Designing a nanobody against a Phenylobacterium thermonuclease

An acidic side chain is comfortable in water, while a greasy one is better off covered. The site considered here, on a thermonuclease family protein from Phenylobacterium sp., sets both kinds side by side across helices and loops. A binder has to cover the nonpolar parts without leaving the nearby charges stranded. All structures and outcomes below are a model's predictions, plausible but untested by experiment.

The target, possibly one domain of the full protein: MLSYKPALPGVIAAITLVGCSRGSPLFMDVPAARAPQVLVLDPDALVIDGRHVRLSNAAAPHLAPHANCWGEALAARQVRQNVQGLVAEAREVTVTPTGGTDEDNRILARVSVDGVDLGQTLLDDGLAVAPGEPRFDWCGPLGANIARVPRVSALTRSGG

The starting nanobody: QVQLVESGGGLVQAGGSLRLSCAASGRTFDLLKMGWFRQAPGKEREIVGAITGFRGRTYYADSVRGRVTISRDYAQNTVYLQMNSLKPEDTAVYYCAASDKLGGIRRFKPEQASYWGQGTQVTVSS

Modelled complex:
């Protein structure tokens, strides 16, 4: 982000001339534009600019060791990867607290990524369950079928 | 790395039914959603409907709601489009599409598809 902003011509030139023999404006630091600082810890839990947040409107499958089975753990890794990809390209991430904290003292909130609610996106794409919805069995037949898509078979077919 | 192959297109009389299939192969575990688009002559490609990889949530365009059903066979990595009460205006090339990106199934637009099939012609005659 440092190379994003042009140098301040008048100020840089004046400083450079006072600074003497290395008077190129390109040596002056331009303050970097701040990107949102987002860390995706769990598929539904993030650290956003230092605030620990859990999505209030979407519950994702659990990562190991808290997953109930291998299928759930794989689903959770896939959700986390997709959330990480989305936030990595985000220009704006906003947090709207909805009241209270979870059992780990994370702020319960709605999170918006470039104006689109993240929890709703996960719900719409079938990667999470809403509060009050019937529990989805990540370890049931659908979860097992997803977990049985083997990377080895795909590599064998494509690699020849 | 994902290949999509449509089948089941053809000629059908108005009021009839047709079932399209889309078999996916390759690195299919990364796919978040699959769906069907169609393109009539002189028109833009439009969504017909889609289904998510997990939980099997479905979405249908208003123009076909109530007349089509999307289902999925996870073991064979195949998505089906059952079309009933077909009308001449349903005549189009139908394309299977898949996406490996988050975006919400109700926002699944052609630009968000990561993979496309070659298309299958559906023709509805009076």
């Amino acid at each position: 982000m440092l190379s994003y902003k042009p140098a301040l011509p008048g100020v840089i030139a004046a400083i450079t001339l006072v600074g003497c023999s290395r008077g190129s404006p390109l040596f002056m630091d331009v303050p970097a534009a701040r990107a949102p600082q987002v860390l995706v810890l769990d598929p539904d839990a993030l650290v956003i600019d230092g605030r620990h947040v859990r999505l209030s409107n979407a519950a994702a499958p659990h990562l190991a060791p808290h997953a109930n089975c291998w299928g759930e753990a794989l689903a959770a890794r896939q959700v986390r990867q997709n959330v990480q990809g989305l936030v990595a390209e985000a220009r704006e991430v906003t947090v709207t607290p909805t009241g209270g904290t979870d059992e780990d003292n994370r702020i319960l909130a709605r999170v918006s990524v470039d104006g689109v609610d993240l929890g709703q996106t996960l719900l719409d794409d079938g990667l999470a369950v809403a509060p009050g919805e019937p529990r989805f069995d990540w370890c049931g037949p659908l979860g097992a079928n997803i977990a049985r898509v083997p990377r080895v078979s795909a590599l064998t077919r494509s690699g020849g | 790395q994902v290949q999509l192959v449509e089948s089941g297109g053809g000629l059908v009389q108005a009021g009839g039914s047709l079932r399209l299939s889309c078999a996916a192969s390759g690195r299919t575990f990364d796919l978040l959603k699959m769906g069907w688009f169609r393109q009539a002559p002189g028109k833009e490609r439009e969504i017909v409907g889609a289904i998510t990889g997990f939980r099997g949530r479905t979405y249908y365009a208003d123009s076909v709601r109530g007349r089509v059903t999307i289902s999925r066979d996870y073991a064979q990595n195949t998505v089906y489009l059952q079309m009933n009460s077909l009308k001449p205006e349903d005549t189009a090339v139908y394309y299977c599409a898949a996406s490996d990106k988050l975006g919400g199934i109700r926002r699944f637009k052609p630009e968000q598809a990561s993979y496309w099939g070659q298309g299958t012609q559906v023709t509805v005659s009076s």

Residues are numbered sequentially along each chain, with no antibody numbering scheme. Every changed residue belongs to the binder, whose variable loops are CDR1, CDR2 and CDR3. Each step is compared with the reference, the best design up to that point.

1. Would R27D, K33H and R107Y hurt how this binder sticks to the target? Yes, they are predicted to hurt. In CDR1, Lys33 forms a salt bridge with the target's Asp125, which the shorter, mostly neutral histidine only grazes. In CDR3, Arg107 rests against the target's Val116, while tyrosine finds no lasting partner. Position 27 in CDR1 has no stable contact either way. The lost salt bridge is a plausible cause, though the changes are not tested separately.

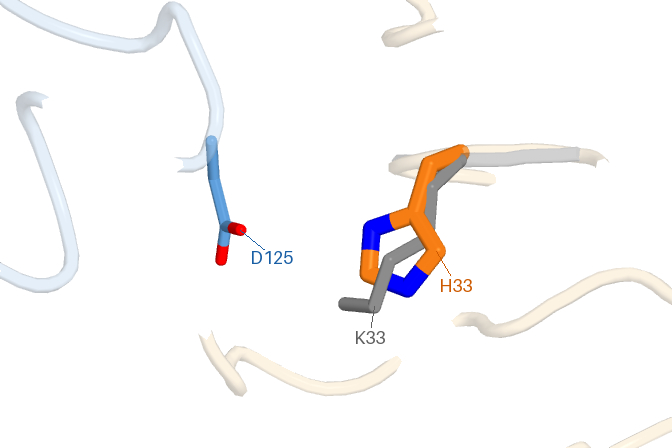
K33H beside the target's Asp125, with the old side chain gray, the new one orange and target residues blue, as in all the close-ups. Each close-up shows one of several predicted models, with close polar atoms joined by dashes; the discussion ignores those that don't recur across predictions.

2. Does the variant with L32F, T52L and F54Y retain less predicted affinity than the reference? Yes, far less, and the model cannot place it reliably. In the reference, Leu32 of CDR1 lies against the target's Asn82 and Leu127. In CDR2, Thr52 meets the target's Asp125, and Phe54 sits among its Ala75, Gln78, Leu127, Trp138 and Ile146. Every replacement is larger, so crowding is a reasonable guess.

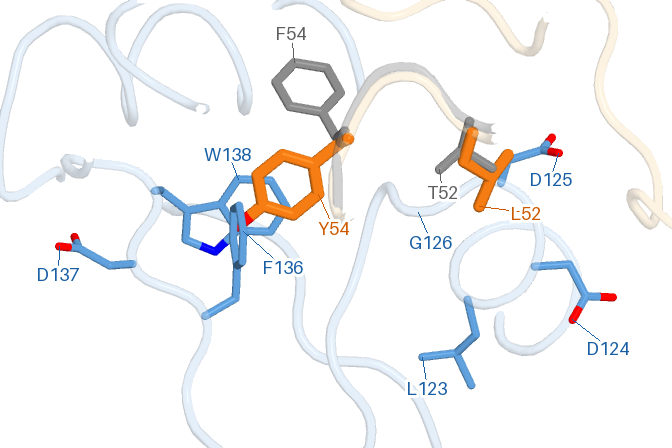
F54Y and T52L laid onto the reference pose, near the target's Asp125, Phe136 and Trp138.

3. Up, down or flat: predicted binding after T28S, F29L and F54E? Sharply down, with no dependable arrangement for the complex. In CDR1, Thr28 has no lasting contact, but Phe29 touches the target's Val149 and hydrogen-bonds through its backbone to the target's Gln78. Glutamate at 54 would bring a charge into largely nonpolar surroundings. That could be costly, although losing the ring at 29 may also contribute.

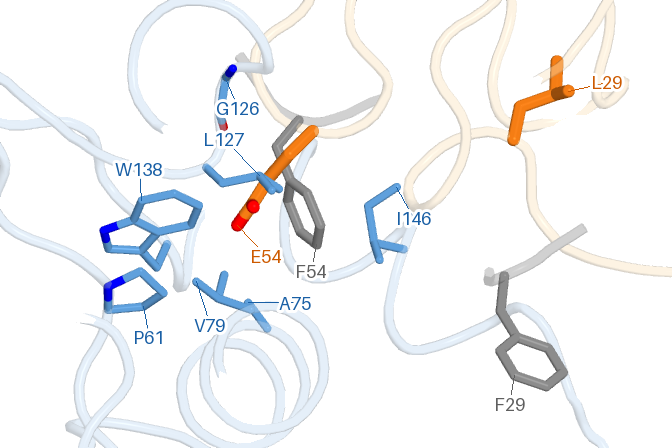
F54E and F29L laid onto the reference pose, with the target's Ala75, Leu127, Trp138 and Ile146.

4. Would D30G, L102T and R106K weaken binding? Yes, they are predicted to weaken it greatly, leaving the binder's position uncertain. Leu102 in CDR3 nestles among the target's helical residues Asn82, Val83, Leu86, Thr121, Leu122 and Asp125. Smaller, more polar threonine would probably cover this patch poorly. Lysine at 106 keeps the charge but may not reproduce arginine's salt bridge to the target's Asp124, and glycine may loosen CDR1, where Asp30 brushes the target's Gln78.

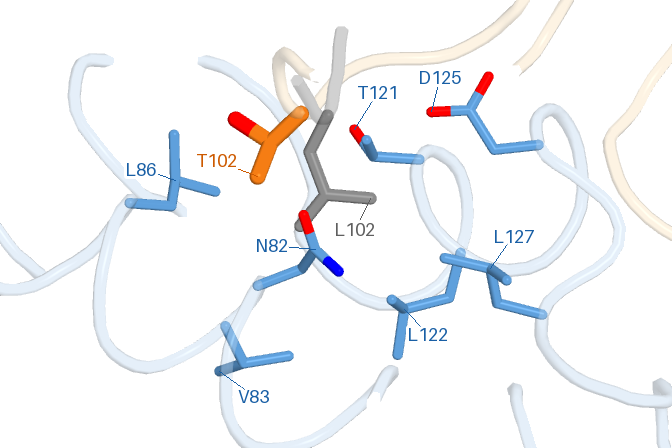
L102T laid onto the reference pose, among the target's Asn82, Val83, Leu86 and Leu122.

5. Does the A113V variant hold less affinity than the reference? No, it is predicted to hold more, and it becomes the new reference. Neither alanine nor valine makes a lasting target contact at this CDR3 position, and elsewhere Leu32 loses touch with the target's Asn82. The contacts do not explain the gain.

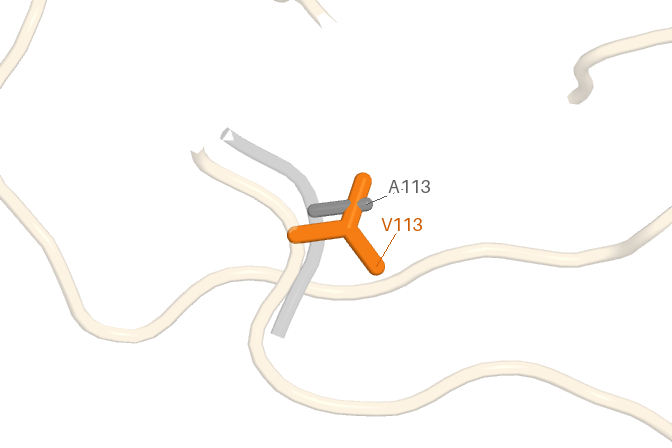
A113V, with no target residue close enough to be drawn.

6. Is predicted binding up, down or flat after L102I? Down, by a lot. Isoleucine branches closer to the backbone than leucine, and the binder shifts on the target. Residue 102 gives up the target's Val83 and Asp125 for Leu86 and Leu127, and both it and the binder's Asp100 gain backbone hydrogen bonds to the target's Asn82. However, Ile105 no longer rests on the target's Asp124, and Arg106 loses its salt bridge to that residue. In this setting, those losses seem to outweigh the gains.

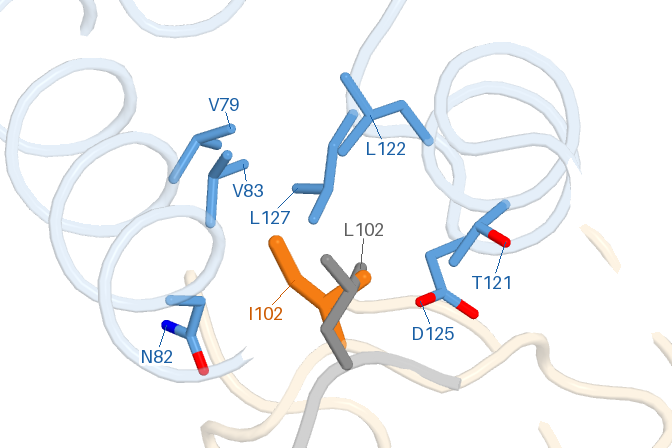
L102I among the target's Asn82, Val83, Leu122, Asp125 and Leu127.

7. Would F29H, L32I and L102I together hurt the binder's grip? No, they should help, and all three pass into the new reference. His29 keeps the backbone hydrogen bond to the target's Gln78, while Ile32 adds the target's Gln78 and Asp125 to the existing Leu127 contact. Ile102 again bonds to Asn82 and reaches Leu86, but now keeps Val83 too, and the CDR3 contacts with Asp124 survive. Since L102I alone fares badly, its effect appears to depend on one or both CDR1 changes.

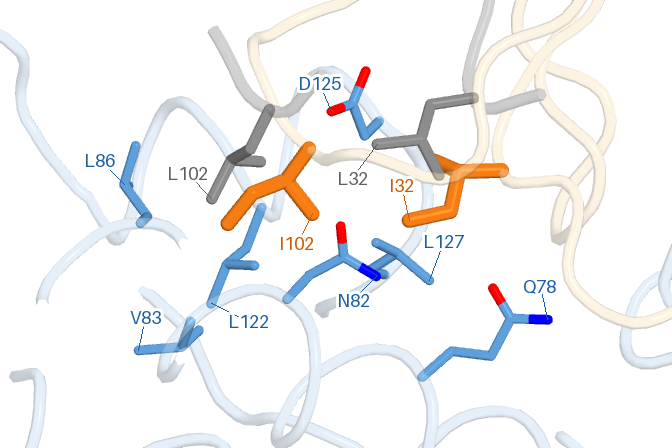
L102I and L32I with the target's Gln78, Asn82, Val83, Leu86 and Leu127.

8. Does the variant carrying D30Y, I102E and I105A retain less affinity? Yes, it is expected to retain much less, and no convincing complex emerges. Glutamate would put a negative charge on the nonpolar patch that Ile102 covers, close to the target's acidic Asp125. Alanine removes most of the side chain that Ile105 lays against the target's Asp124. Tyrosine adds bulk where Asp30 now makes a backbone hydrogen bond to the target's Gln78. The glutamate looks most suspect, but any of these could matter.

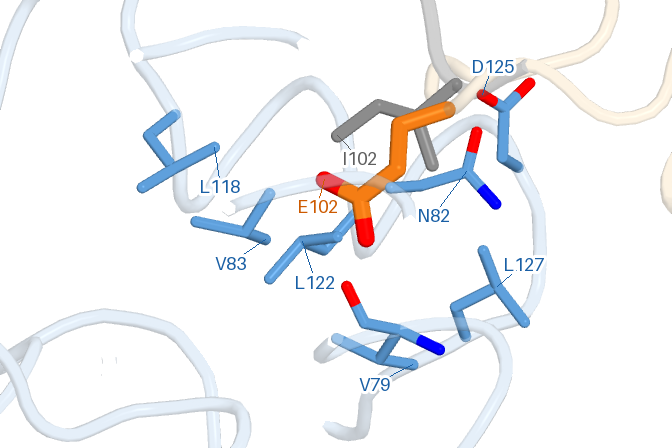
I102E laid onto the reference pose, near the target's Val83, Leu118, Leu122 and Asp125.

9. Up, down or flat for modelled binding after D30H, I32T and T52S? Far down, and the model settles on no clear placement. Ile32 and Thr52 both lean on the target's Asp125, with Ile32 also covering its Leu127. Threonine and serine each trim away carbon, plausibly loosening that fit. Histidine could in principle keep Asp30's backbone bond to the target's Gln78, but its ring may disturb the loop.

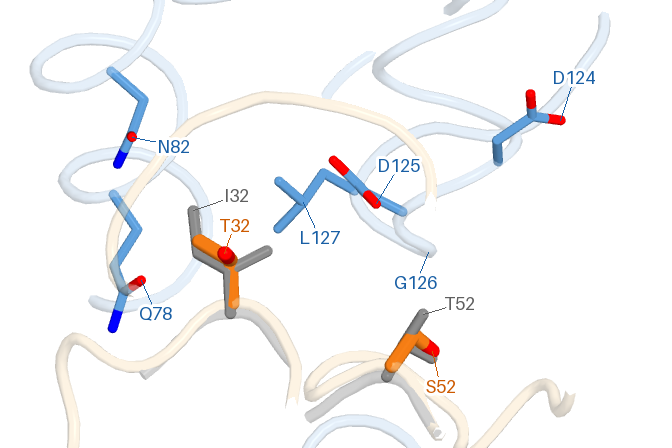
I32T and T52S laid onto the reference pose, beside the target's Gln78, Asp125 and Leu127.

10. Would L31E, R55I and R57Y harm binding? Yes, the predicted harm is large, with no trustworthy docking. Arg55 in CDR2 lies along the target's Gly126, Phe136 and Trp138, hydrogen-bonds to the backbone of Ala128 and forms a salt bridge with Glu133. Isoleucine can supply neither polar interaction. Also at risk are Arg57's bond to the backbone of the target's Leu123 and, in CDR1, Leu31's backbone bond to the target's Asn145. Together the changes add negative charge facing an acidic site, which probably does not help.

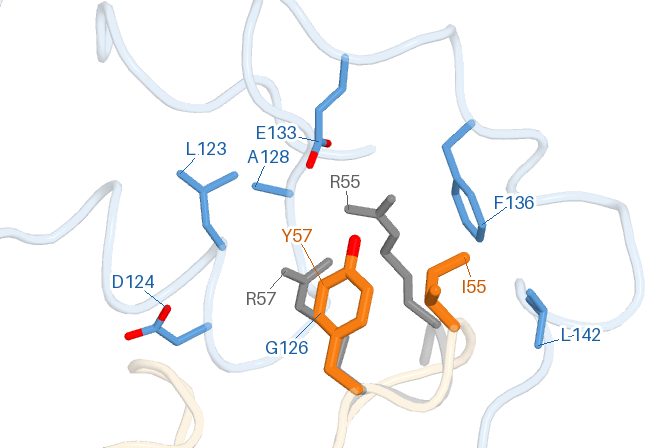
R55I and R57Y laid onto the reference pose, with the target's Leu123, Ala128, Glu133 and Phe136.

11. Does I105K leave the binder with less affinity than the reference? Yes, far less in the prediction, which cannot locate the binder with confidence. Lysine might seem a natural partner for the target's Asp124 and Asp125. Ile105, though, rests against the first and bonds to the second through its backbone. A compact, branched side chain may hold this stretch of CDR3 in shape better than a flexible, charged one.

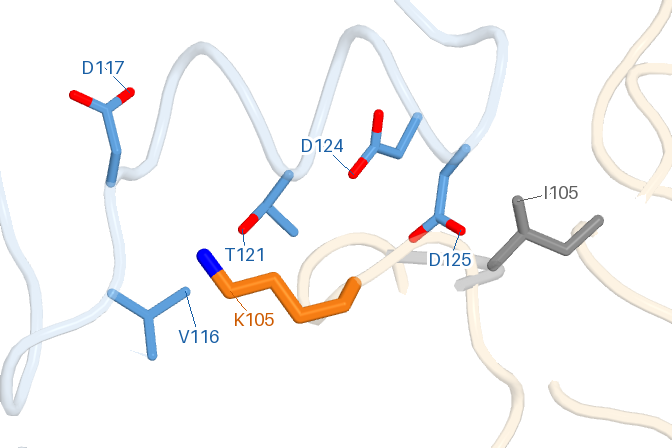
I105K laid onto the reference pose, near the target's Val116, Thr121, Asp124 and Asp125.

12. Where does predicted binding go after G53N, F54A and G56D: up, down or flat? Up, and this trio joins the reference. Phe54's contacts with the target's Ala75, Leu127, Trp138, Ala144 and Asn145 give way to light touches by alanine, including Trp138 and Leu142 to Ala144. Asn53 grazes the target's Ala144, much as glycine did, and Asp56 newly brushes its Leu142. Arg57 loses its bond to the target's Leu123. These contacts hardly explain a gain, though the reshaped CDR2 may sit more comfortably. The ring at 54 is evidently dispensable in this combination.

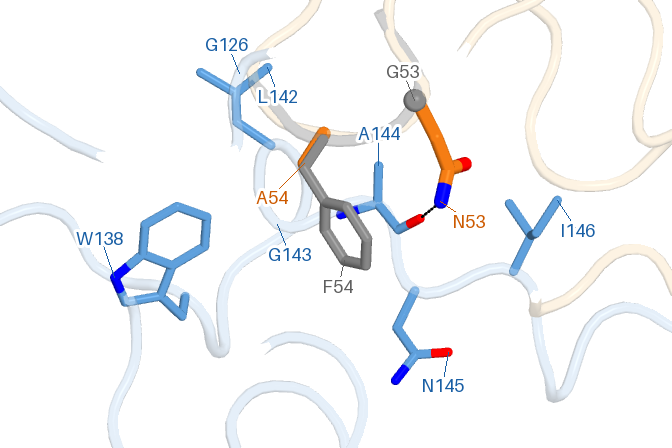
F54A and G53N with the target's Trp138, Leu142, Gly143 and Ala144.

13. Would K33P hurt how the binder sticks? Yes, it is predicted to hurt badly, and the binding arrangement becomes uncertain. Lys33 both lies against the target's Asp125 and pairs with its charge. Proline cannot form that salt bridge, and it also constrains the backbone and removes an amide hydrogen. The result agrees with step 1 in suggesting that lysine matters here, though backbone distortion could share the blame.

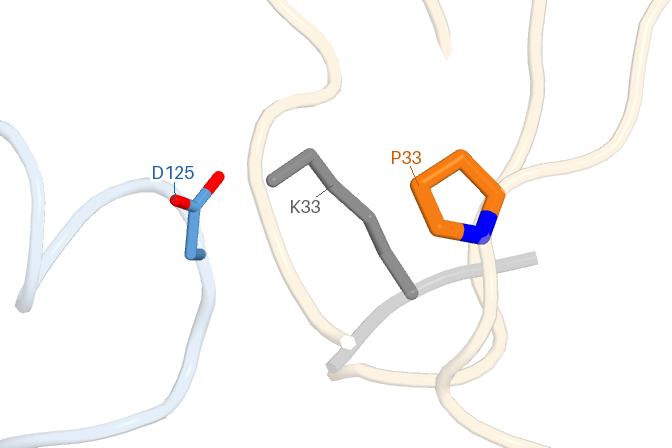
K33P next to the target's Asp125.

14. Does the I32L, T52N and N53K variant keep less affinity than the reference? Yes, much less is predicted, and its placement is unreliable. Ile32 contacts the target's Asp125 and Leu127, and leucine, which served earlier, may fit less well beside Ile102. Asparagine alters the shape and polarity of Thr52 against the same aspartate, while lysine adds length and charge where Asn53 just reaches the target's Ala144. No single culprit can be picked out.

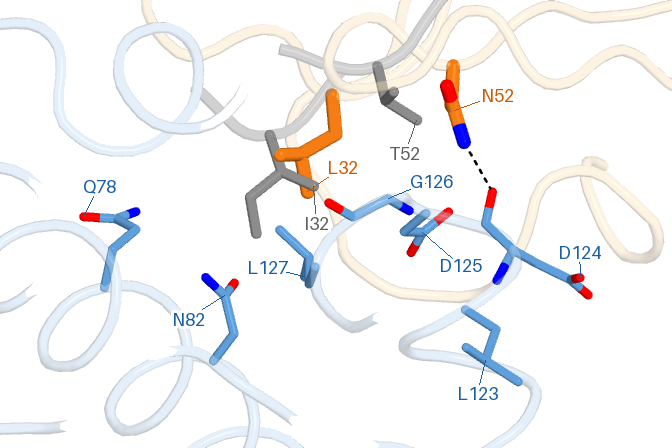
I32L and T52N near the target's Asn82, Asp125 and Leu127.

15. Up, down or flat: computed binding after R57K? About flat, so the reference keeps its arginine. By now Arg57 only skims the target's Leu123, Asp124 and Gly126. Lysine settles against Gly126 and Asp56 against the target's Leu142, but the binder's framework Arg72 comes near the like-charged Arg148 of the target. These small effects may cancel, and the swap preserves the positive charge.

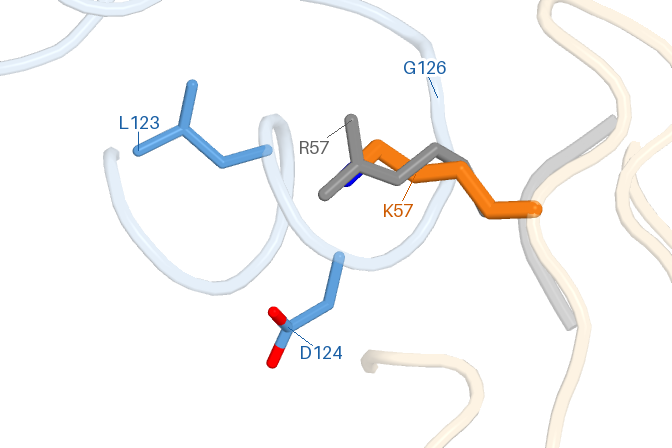
R57K beside the target's Leu123, Asp124 and Gly126.

16. Would T52I, N53S and R55H weaken the binder's hold? Yes, the model predicts a large loss. Ile52 still meets the target's Asp125, and Ser53 trades a faint touch on the target's Ala144 for one on its Arg148. His55 keeps only the target's Gly126, losing Phe136, Trp138, the Glu133 salt bridge and the hydrogen bonds to the backbones of Ala128 and Leu142. Arg57 regains its bond to the target's Leu123, apparently too little to compensate. Losing Arg55 is the likeliest cause, though it is not isolated.

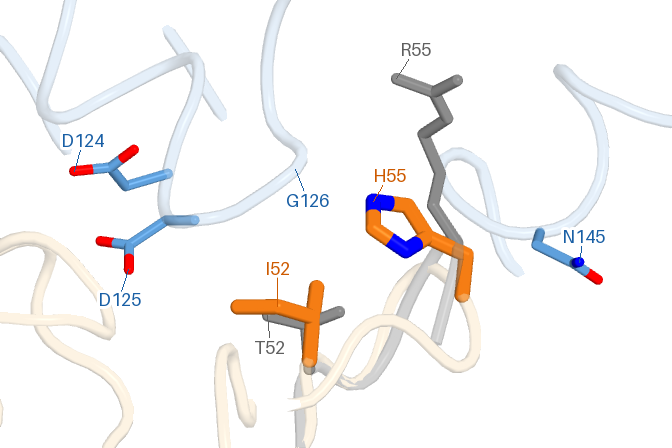
R55H and T52I, with the reference binder laid onto the new pose, near the target's Asp124, Asp125, Gly126 and Asn145.

The best design overall comes from step 12 and carries F29H, L32I, G53N, F54A, G56D, L102I and A113V. It is predicted to bind far better than the starting nanobody, with a confidently modelled interface.

Its sequence: QVQLVESGGGLVQAGGSLRLSCAASGRTHDLIKMGWFRQAPGKEREIVGAITNARDRTYYADSVRGRVTISRDYAQNTVYLQMNSLKPEDTAVYYCAASDKIGGIRRFKPEQVSYWGQGTQVTVSS

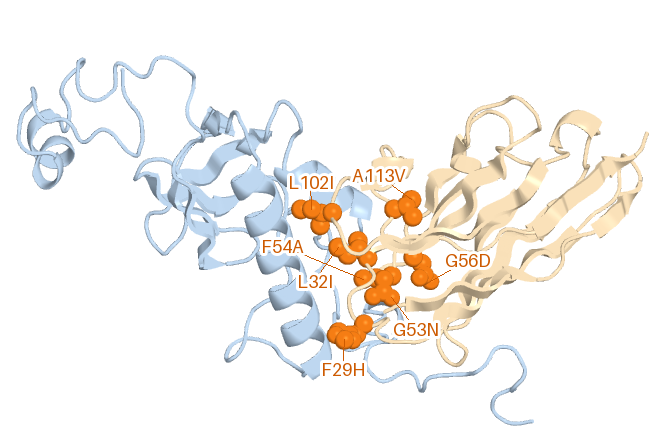
The final complex, with the target pale blue, the binder pale orange and side chains that differ from the start as orange spheres.

The predictions favor a binder that surrounds the target's Asp125, with a salt bridge from Lys33, backbone hydrogen bonds from Gly103, Gly104 and Ile105, and close contact from Ile32 and Thr52. Arginines suit the other acids: Arg106 pairs with Asp124, and Arg55 reaches Glu133 while lying along Phe136 and Trp138. Position 102 appears to need a sizeable aliphatic side chain for the target's Val83, Leu86 and Leu122, with isoleucine favored only alongside the CDR1 changes. Backbone bonds from binder positions 30, 100 and 102 to the target's Gln78 and Asn82 support the fit.

There is more freedom at 57, where lysine does about as well as arginine, and at 54, where alanine works with Asn53 and Asp56. Valine is favored at 113 for reasons the contacts do not reveal. The clearest things to avoid are proline at 33 and lysine at 105. On the weaker evidence of combined changes, the predictions also discourage polar or acidic residues at 102 and replacing Thr52 or Arg55.